# Reading a Minibinder Interface, One Substitution at a Time

The target is an HTH iclR-type domain-containing protein, or possibly one domain of it. The site is a patch of helices and loops where hydrophobic side chains lie among charged ones, and the binder is a helical miniprotein of 93 residues.

Target sequence: MPNVTAKERMKRSAVIELILGACIELDKLGESRDLHVVLMAIRLGNYQKRPMDVTALAAASGLPRTTVIRHIKALEELGRIKVVNTGRRHIPILIGTDRPLVKGFYRRLEQLVISAAANLSKVDSSQVDTKRNEMLIRRPSSPRVRGRQLRE

Starting binder sequence: LKEQIESAFENVLESITPESDAPEAAVTRVLLNAFDAAKAAGEPELHKKVKQAYRDFRKGLSEFYEEDPEPEDLKLYLVVKRLLLKAKDFIFG

Here is the predicted structure of the unmutated complex.
Amino acid sequence: MPNVTAKERMKRSAVIELILGACIELDKLGESRDLHVVLMAIRLGNYQKRPMDVTALAAASGLPRTTVIRHIKALEELGRIKVVNTGRRHIPILIGTDRPLVKGFYRRLEQLVISAAANLSKVDSSQVDTKRNEMLIRRPSSPRVRGRQLRE
Amino acid sequence: LKEQIESAFENVLESITPESDAPEAAVTRVLLNAFDAAKAAGEPELHKKVKQAYRDFRKGLSEFYEEDPEPEDLKLYLVVKRLLLKAKDFIFG
């Protein structure tokens, strides 16, 4: 039976903490989790300028098509989205600048992602820095350019 | 049903404080629960009122955030409480 290495445990822990933290933040919205997942899928398609129909939203959300349809109807009824018809396709569109109303929701999610990235970087940077330093045995520090990084 | 929904609104009003974590979420939850309950019970007049109250709550809070994007906890609490009282009066008054 292969053992999970310390490095693997640390990486998995960072990812799991992100996922659990995101679930907690979603629960704080006061909306059902499935309803908000459908809404986030709609928002993603809108932000990427590739609005999704019901089939694409089901794939993006991982929810059954009938569940997605039910939530689209509820979101439309609540005034969160409107459905645009293009031939046989029904495409939900966000109304205006729809946003979560819980103070700091996106900021806390962004912090979760930053923290997870930092933790993953520590695992990789520690090993890379150790190997790099051993290979560069005489390595003097170069002064860094302060302020804006000039990419010339 | 109406009395049960009104009791849920009263409970939220009593439970939120300036120290509450996300009082706006508590109000959202009670409004959406009421929306679902009124729809499931086949109460179209109540369902309409709750739907409109939900939309008005979102509008009022969104307008507040446009004026004050990073509000202090006390200020946010007072706005949320005022909007909840407004919603309650609209549905049940």
């Amino acid at each position: 039976m292969p053992n999970v290495t310390a490095k693997e445990r640390m990486k998995r822990s960072a990812v799991i903490e992100l996922i659990l933290g995101a679930c907690i933040e979603l629960d704080k919205l006061g909306e059902s989790r499935d309803l908000h997942v459908v809404l986030m899928a709609i928002r993603l398609g809108n932000y990427q300028k590739r609005p999704m129909d019901v089939t694409a939203l089901a794939a993006a959300s991982g929810l059954p098509r009938t569940t997605v349809i039910r939530h689209i109807k509820a979101l439309e009824e609540l005034g969160r989205i409107k459905v645009v018809n293009t031939g046989r396709r029904h495409i939900p569109i966000l109304i205006g600048t729809d946003r979560p109303l819980v103070k700091g929701f996106y900021r806390r999610l962004e912090q979760l992602v930053i923290s997870a990235a930092a933790n993953l970087s520590k695992v990789d940077s520690s090993q890379v820095d150790t190997k790099r330093n051993e290979m560069l045995i005489r390595r003097p520090s170069s002064p860094r350019v302060r302020g804006r990084q000039l990419r010339e | 049903l109406k009395e049960q929904i009104e009791s849920a609104f009263e409970n939220v009003l009593e439970s939120i404080t300036p120290e509450s974590d996300a009082p706006e979420a508590a109000v959202t939850r009670v409004l959406l629960n009421a929306f679902d309950a009124a729809k499931a019970a086949g109460e179209p007049e109540l369902h309409k009122k709750v739907k409109q109250a939900y939309r008005d709550f979102r509008k009022g809070l969104s307008e507040f955030y446009e004026e004050d994007p990073e509000p202090e906890d006390l200020k946010l609490y007072l706005v949320v409480k005022r909007l909840l009282l407004k919603a309650k009066d609209f549905i049940f008054g």

On the target, keep three stretches in mind: D27 to E31, A74 to R80, and T97 to R107. Nothing here is measured in a laboratory, as both the structures and the outcomes are computed predictions. Each variant is compared with the parent sequence, meaning the best design up to that point.

## 1. D21E

Is the D21E variant predicted to be a stronger binder? No, it is expected to bind about as well, so the parent sequence stays. The binder's D21, in a loop, forms a salt bridge with target K28. The longer glutamate keeps that bridge and also rests against the lysine, while binder E66 pairs with target R99. Neither addition brings a clear benefit.

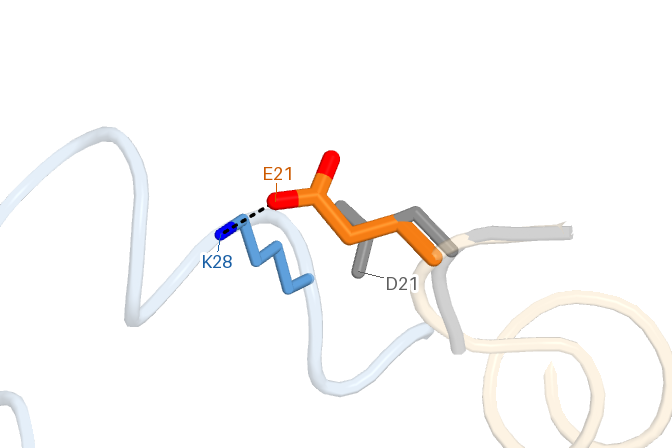
D21E beside target K28, with the old side chain in gray, the new one in orange and the target in blue. Only one of the repeated predictions is pictured each time, with dashes for its possible hydrogen bonds; some don't hold up in repeat predictions, and the text doesn't count them.

## 2. L61R

Is predicted binding worse or better with L61R? Far worse, and leucine stays. Both side chains reach from binder helix 3 to target L101, but with arginine the binder shifts. Binder E24 loses its contacts with target V102 and K103, and binder Y65 loses its hydrogen bond to the L101 backbone. A charged group probably fits poorly into this hydrophobic contact.

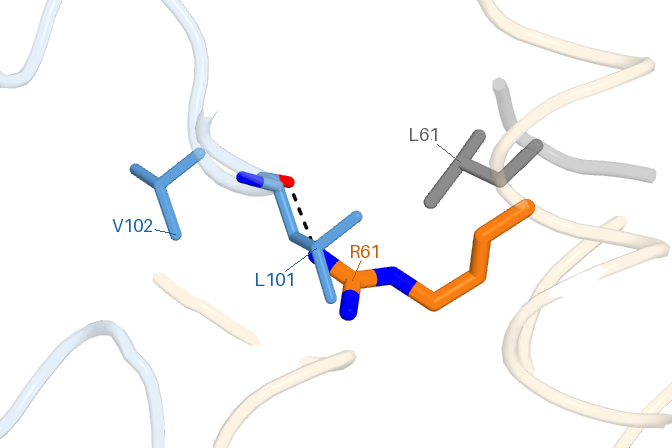
L61R with target L101 and V102.

## 3. T28Q

Is the T28Q variant predicted to bind more strongly? No, it appears comparable and is set aside. On binder helix 2, T28 only grazes target L29, G30 and E31. Glutamine reaches farther, hydrogen bonding to the target's L29 backbone and lying against E31 and L101. The cost of ordering a flexible polar side chain may offset those gains.

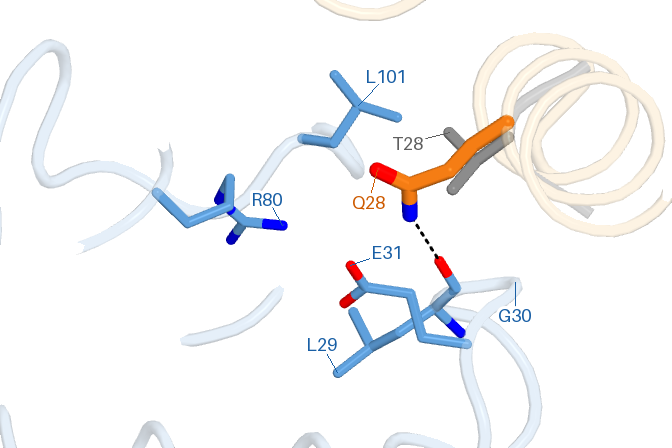
T28Q with target L29, G30, E31, R80 and L101.

## 4. R55L

Does R55L hurt modelled binding? Yes, it does, so arginine remains. From helix 3, the binder's R55 donates a hydrogen bond to the backbone of target E77. Leucine cannot, and it merely brushes target L78 and G79. The lost bond is a tempting explanation but an uncertain one, since binder K51 now bonds to the same backbone.

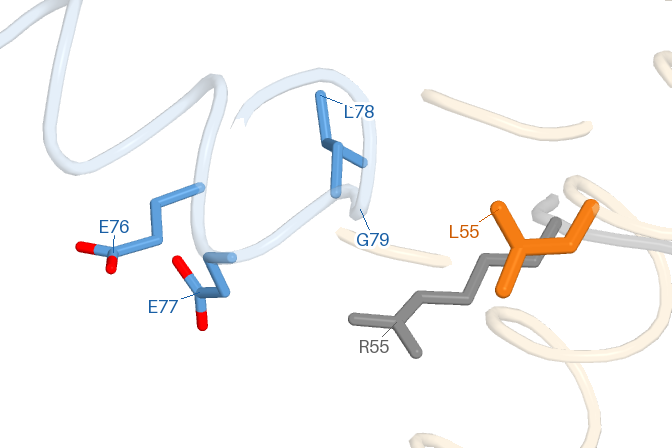
R55L with target E76, E77, L78 and G79.

## 5. S62L

How does predicted affinity change with S62L? It rises, and this variant becomes the parent sequence. The small serine on binder helix 3 hardly reaches target L101, whereas leucine settles against both T97 and L101. Elsewhere, the backbone of binder P69 gains a hydrogen bond to target R99, and binder Y65 loses one to the target's K103 backbone. Better nonpolar packing is the likely benefit.

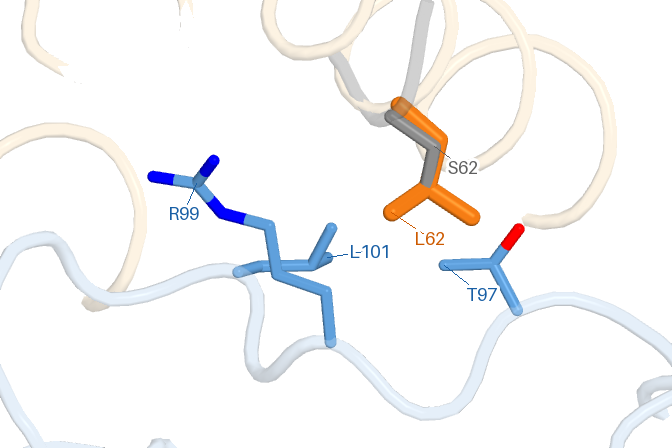
S62L with target T97, R99 and L101.

## 6. L62K

Does L62K reduce computed affinity? Yes, it seems to decrease, and leucine is retained. Lysine at this helix 3 position still lies against target L101 but loses T97, and a salt bridge gained between binder R58 and target D98 does not compensate. The spot seems to prefer an uncharged side chain.

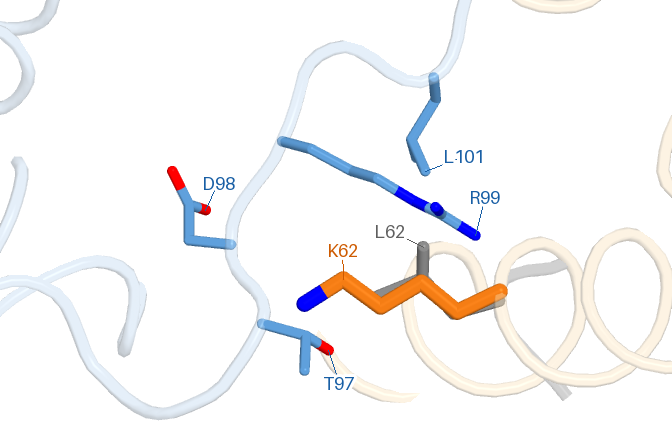
L62K with target T97, D98, R99 and L101.

## 7. E72Q

Is the E72Q variant expected to be a stronger binder? No, its predicted binding is much the same, and the parent sequence stands. In this binder loop, glutamate and glutamine alike make only glancing contact with target K103, so removing the charge breaks no salt bridge with the target.

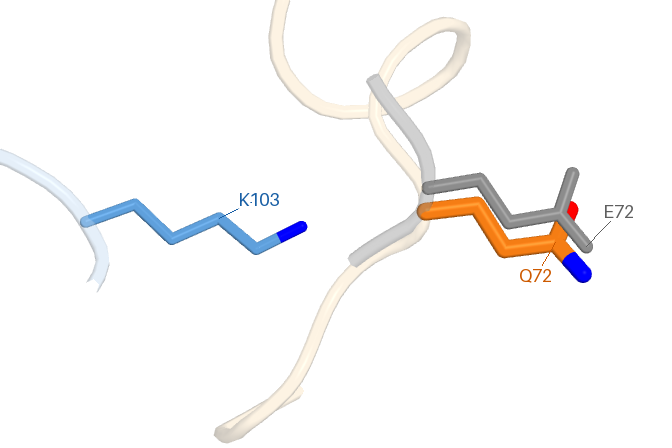
E72Q with target K103.

## 8. D21E

Is modelled binding worse or better with D21E, now that the binder carries L62? Neither; it is unchanged, and aspartate stays. Either acid bridges from the binder loop to target K28, which suggests that length matters little here. Binder R58 and L62 also gain contacts with target R99, to no evident effect.

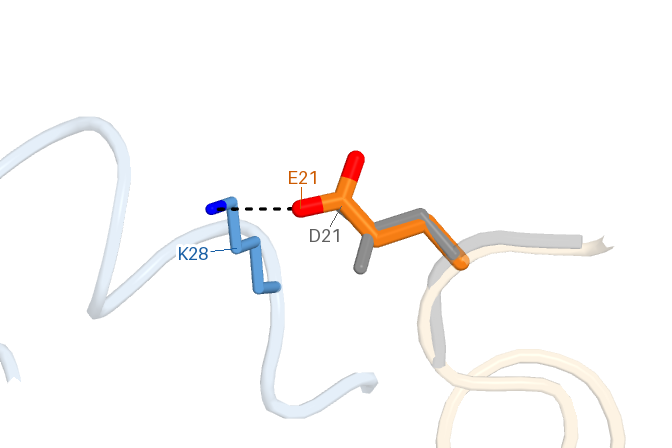
D21E with target K28.

## 9. L62E

Is the L62E variant predicted to bind more strongly? No, it appears to bind more weakly and is dropped. Where leucine on binder helix 3 sits snugly against target T97 and L101, glutamate scarcely meets either. Binder H47 gains a hydrogen bond to target E77, but as with lysine, trading packing for a charge looks costly.

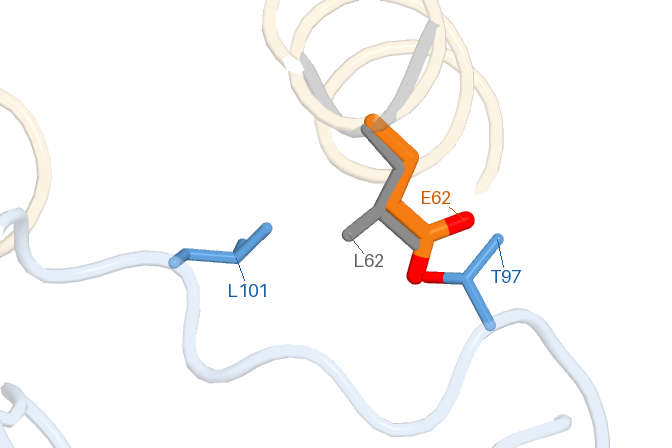
L62E with target T97 and L101, the old binder overlaid on the new pose.

## 10. R55Y

Does R55Y hurt predicted binding? No, it is essentially unchanged, and the parent sequence keeps arginine. Tyrosine on binder helix 3 preserves the hydrogen bond to the target's E77 backbone and the contact with L78, and adds G79. Next door, binder Y54 loses its hydrogen bond and packing with target R80, so gains and losses may cancel.

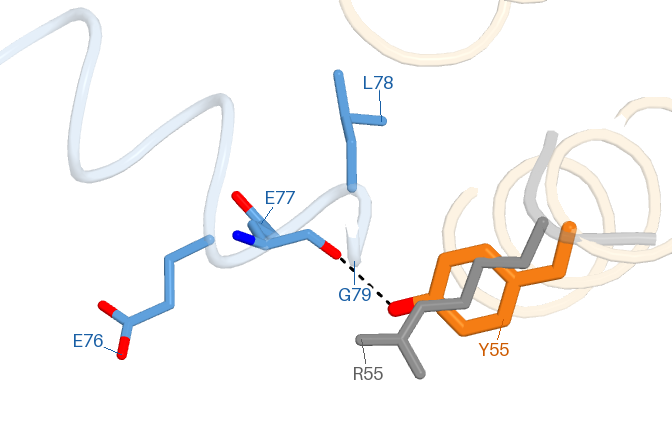
R55Y with target E76, E77, L78 and G79.

## 11. K51V

What happens to predicted affinity with K51V? It rises, and valine joins L62 in the parent sequence. The lysine on binder helix 3 leans on target E77, which the shorter valine only skims. Meanwhile, binder F35 gains contact with target A74. A smaller residue may let that ring settle better, though valine's own contacts do not explain the gain.

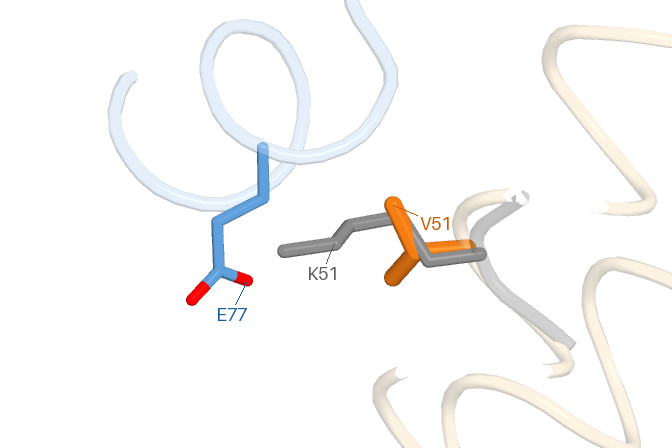
K51V with target E77.

## 12. A25D

Does A25D reduce computed affinity? Yes, it seems to fall sharply, and the variant is discarded. On binder helix 2, A25 lightly touches target K28, L29, G30 and V102. With aspartate the binder moves, leaving that residue in faint contact with target R108 and R151.

Binder E24 loses target L101, V102 and K103, and binder D36 approaches the like-charged target E31, although binder E70 gains a salt bridge to K103. The original arrangement probably cannot accommodate a larger, charged group.

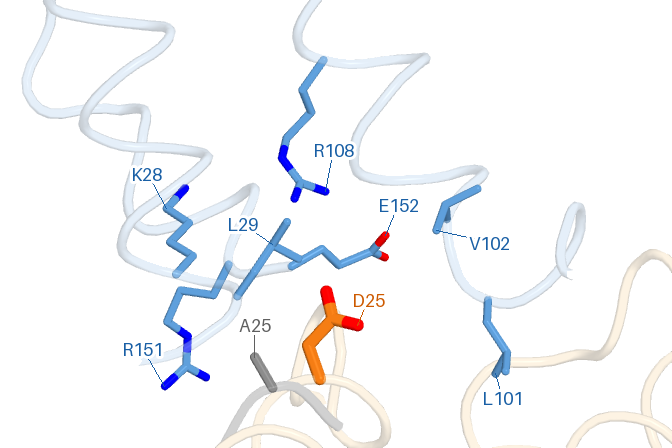
A25D with target residues including K28, L29, V102, R108 and R151.

## 13. A25G

Is the A25G variant predicted to be a stronger binder? Yes, stronger, and it becomes the parent sequence. Like alanine, glycine only grazes target K28, L29, G30 and V102. Look instead at the adjoining binder loop, where D21 now presses against target K28, and A22 against K28 and V102. Removing a methyl group plausibly lets this end of helix 2 draw closer.

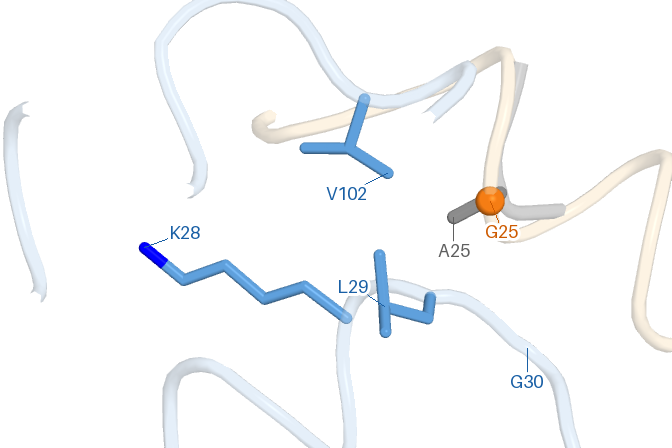
A25G with target K28, L29, G30 and V102.

## 14. F35Y

Is predicted binding worse or better with F35Y? Neither, so phenylalanine remains. Both rings extend from binder helix 2 onto target A74, E77 and L78. The new hydroxyl hydrogen bonds to E77, which binder V51 also now contacts. Such a bond may gain little if it simply replaces one to water.

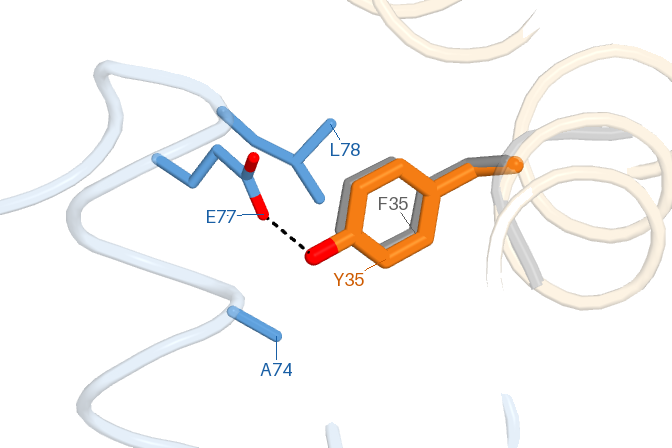
F35Y with target A74, E77 and L78.

## 15. P69W

Is the P69W variant predicted to hold the target more strongly? No, it appears comparable and is not kept. In the current parent sequence, this loop proline has no persistent contact with the target. Tryptophan hydrogen bonds to target R99, but through its backbone, so the large ring seems to go unused.

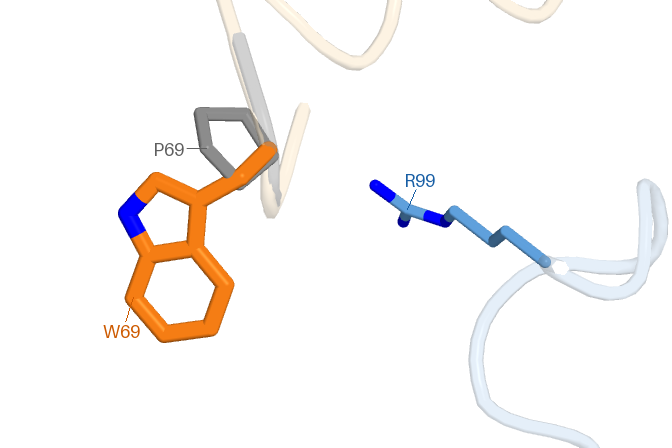
P69W with target R99.

## 16. R58Y

Does R58Y hurt modelled binding? No, it is essentially unchanged, and arginine stays. On binder helix 3, R58 lies against target R80 and L101, putting two positive charges close together. Tyrosine keeps both contacts and replaces the repulsion with a hydrogen bond to R80, while binder H47 and V51 gain contacts with target E77. The contacts do not explain why this brings no advantage.

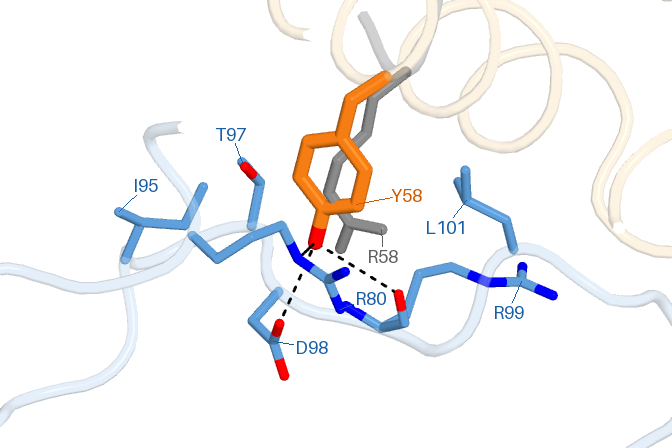
R58Y with target residues including R80, D98, R99 and L101.

## 17. L62Y

How does predicted affinity respond to L62Y? It holds steady, and the parent sequence keeps leucine. That leucine on binder helix 3 now rests against target R99 and L101. Tyrosine retains both, hydrogen bonds to their backbones and reaches target T97. However, binder A22 loses target V102 and binder E24 loses L101, perhaps evening the balance.

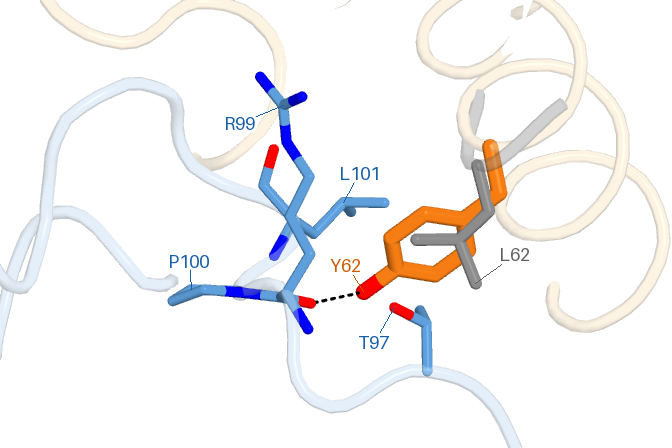
L62Y with target T97, R99, P100 and L101.

## 18. R55T

Does R55T reduce computed affinity? No, it seems steady, and the parent sequence stands. Threonine on binder helix 3 gives up the hydrogen bond to the target's E77 backbone and hardly reaches L78. That bond therefore looks dispensable here, and its loss alone is a poor explanation for R55L. Threonine's smaller size, its polarity or the changed parent sequence might account for the difference.

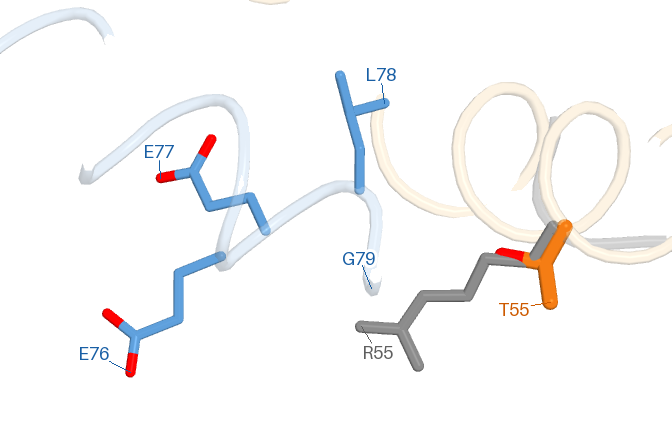
R55T with target E76, E77, L78 and G79.

## What this target wants

The best design carries A25G, K51V and S62L. It is predicted to bind far better than the start, with a confidently modelled interface.

Final binder sequence: LKEQIESAFENVLESITPESDAPEGAVTRVLLNAFDAAKAAGEPELHKKVVQAYRDFRKGLLEFYEEDPEPEDLKLYLVVKRLLLKAKDFIFG

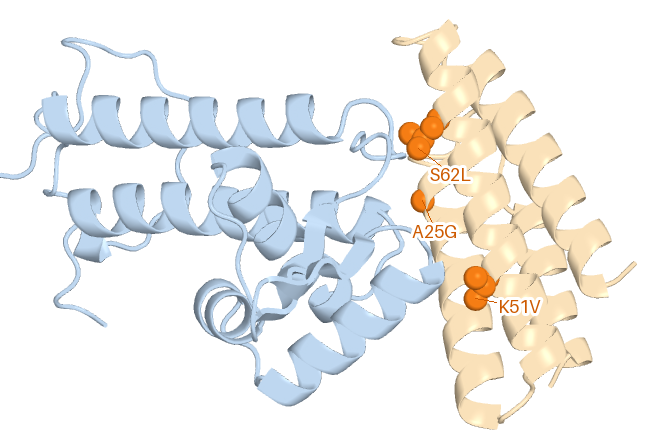
The final complex, with the target in pale blue, the binder in pale orange and the side chains that differ from the start as orange spheres.

The predictions favor hydrophobic and aromatic side chains around two target leucines. Binder L32, F35 and Y54 cover target L78, while binder F57, L61, L62 and Y65 gather around target L101. Complementary charges border these patches, with binder D21, R29, K39 and D73 pairing with target K28, D27, E77 and K103, respectively. Binder E24 holds the target's K103 backbone, a contact lost in both variants that shift the pose.

On the binder, the predictions also favor glycine at 25, valine over lysine at 51, and a large uncharged residue, leucine or tyrosine, at 62. Position 55 accepts arginine, tyrosine or threonine. They argue against aspartate at 25, leucine at 55, arginine at 61 and either charge at 62. Extra hydrogen bonds from positions 28, 35, 58 and 69 bring no clear predicted gain, so the modelled target appears chiefly to reward a close fit and well-covered hydrophobic patches.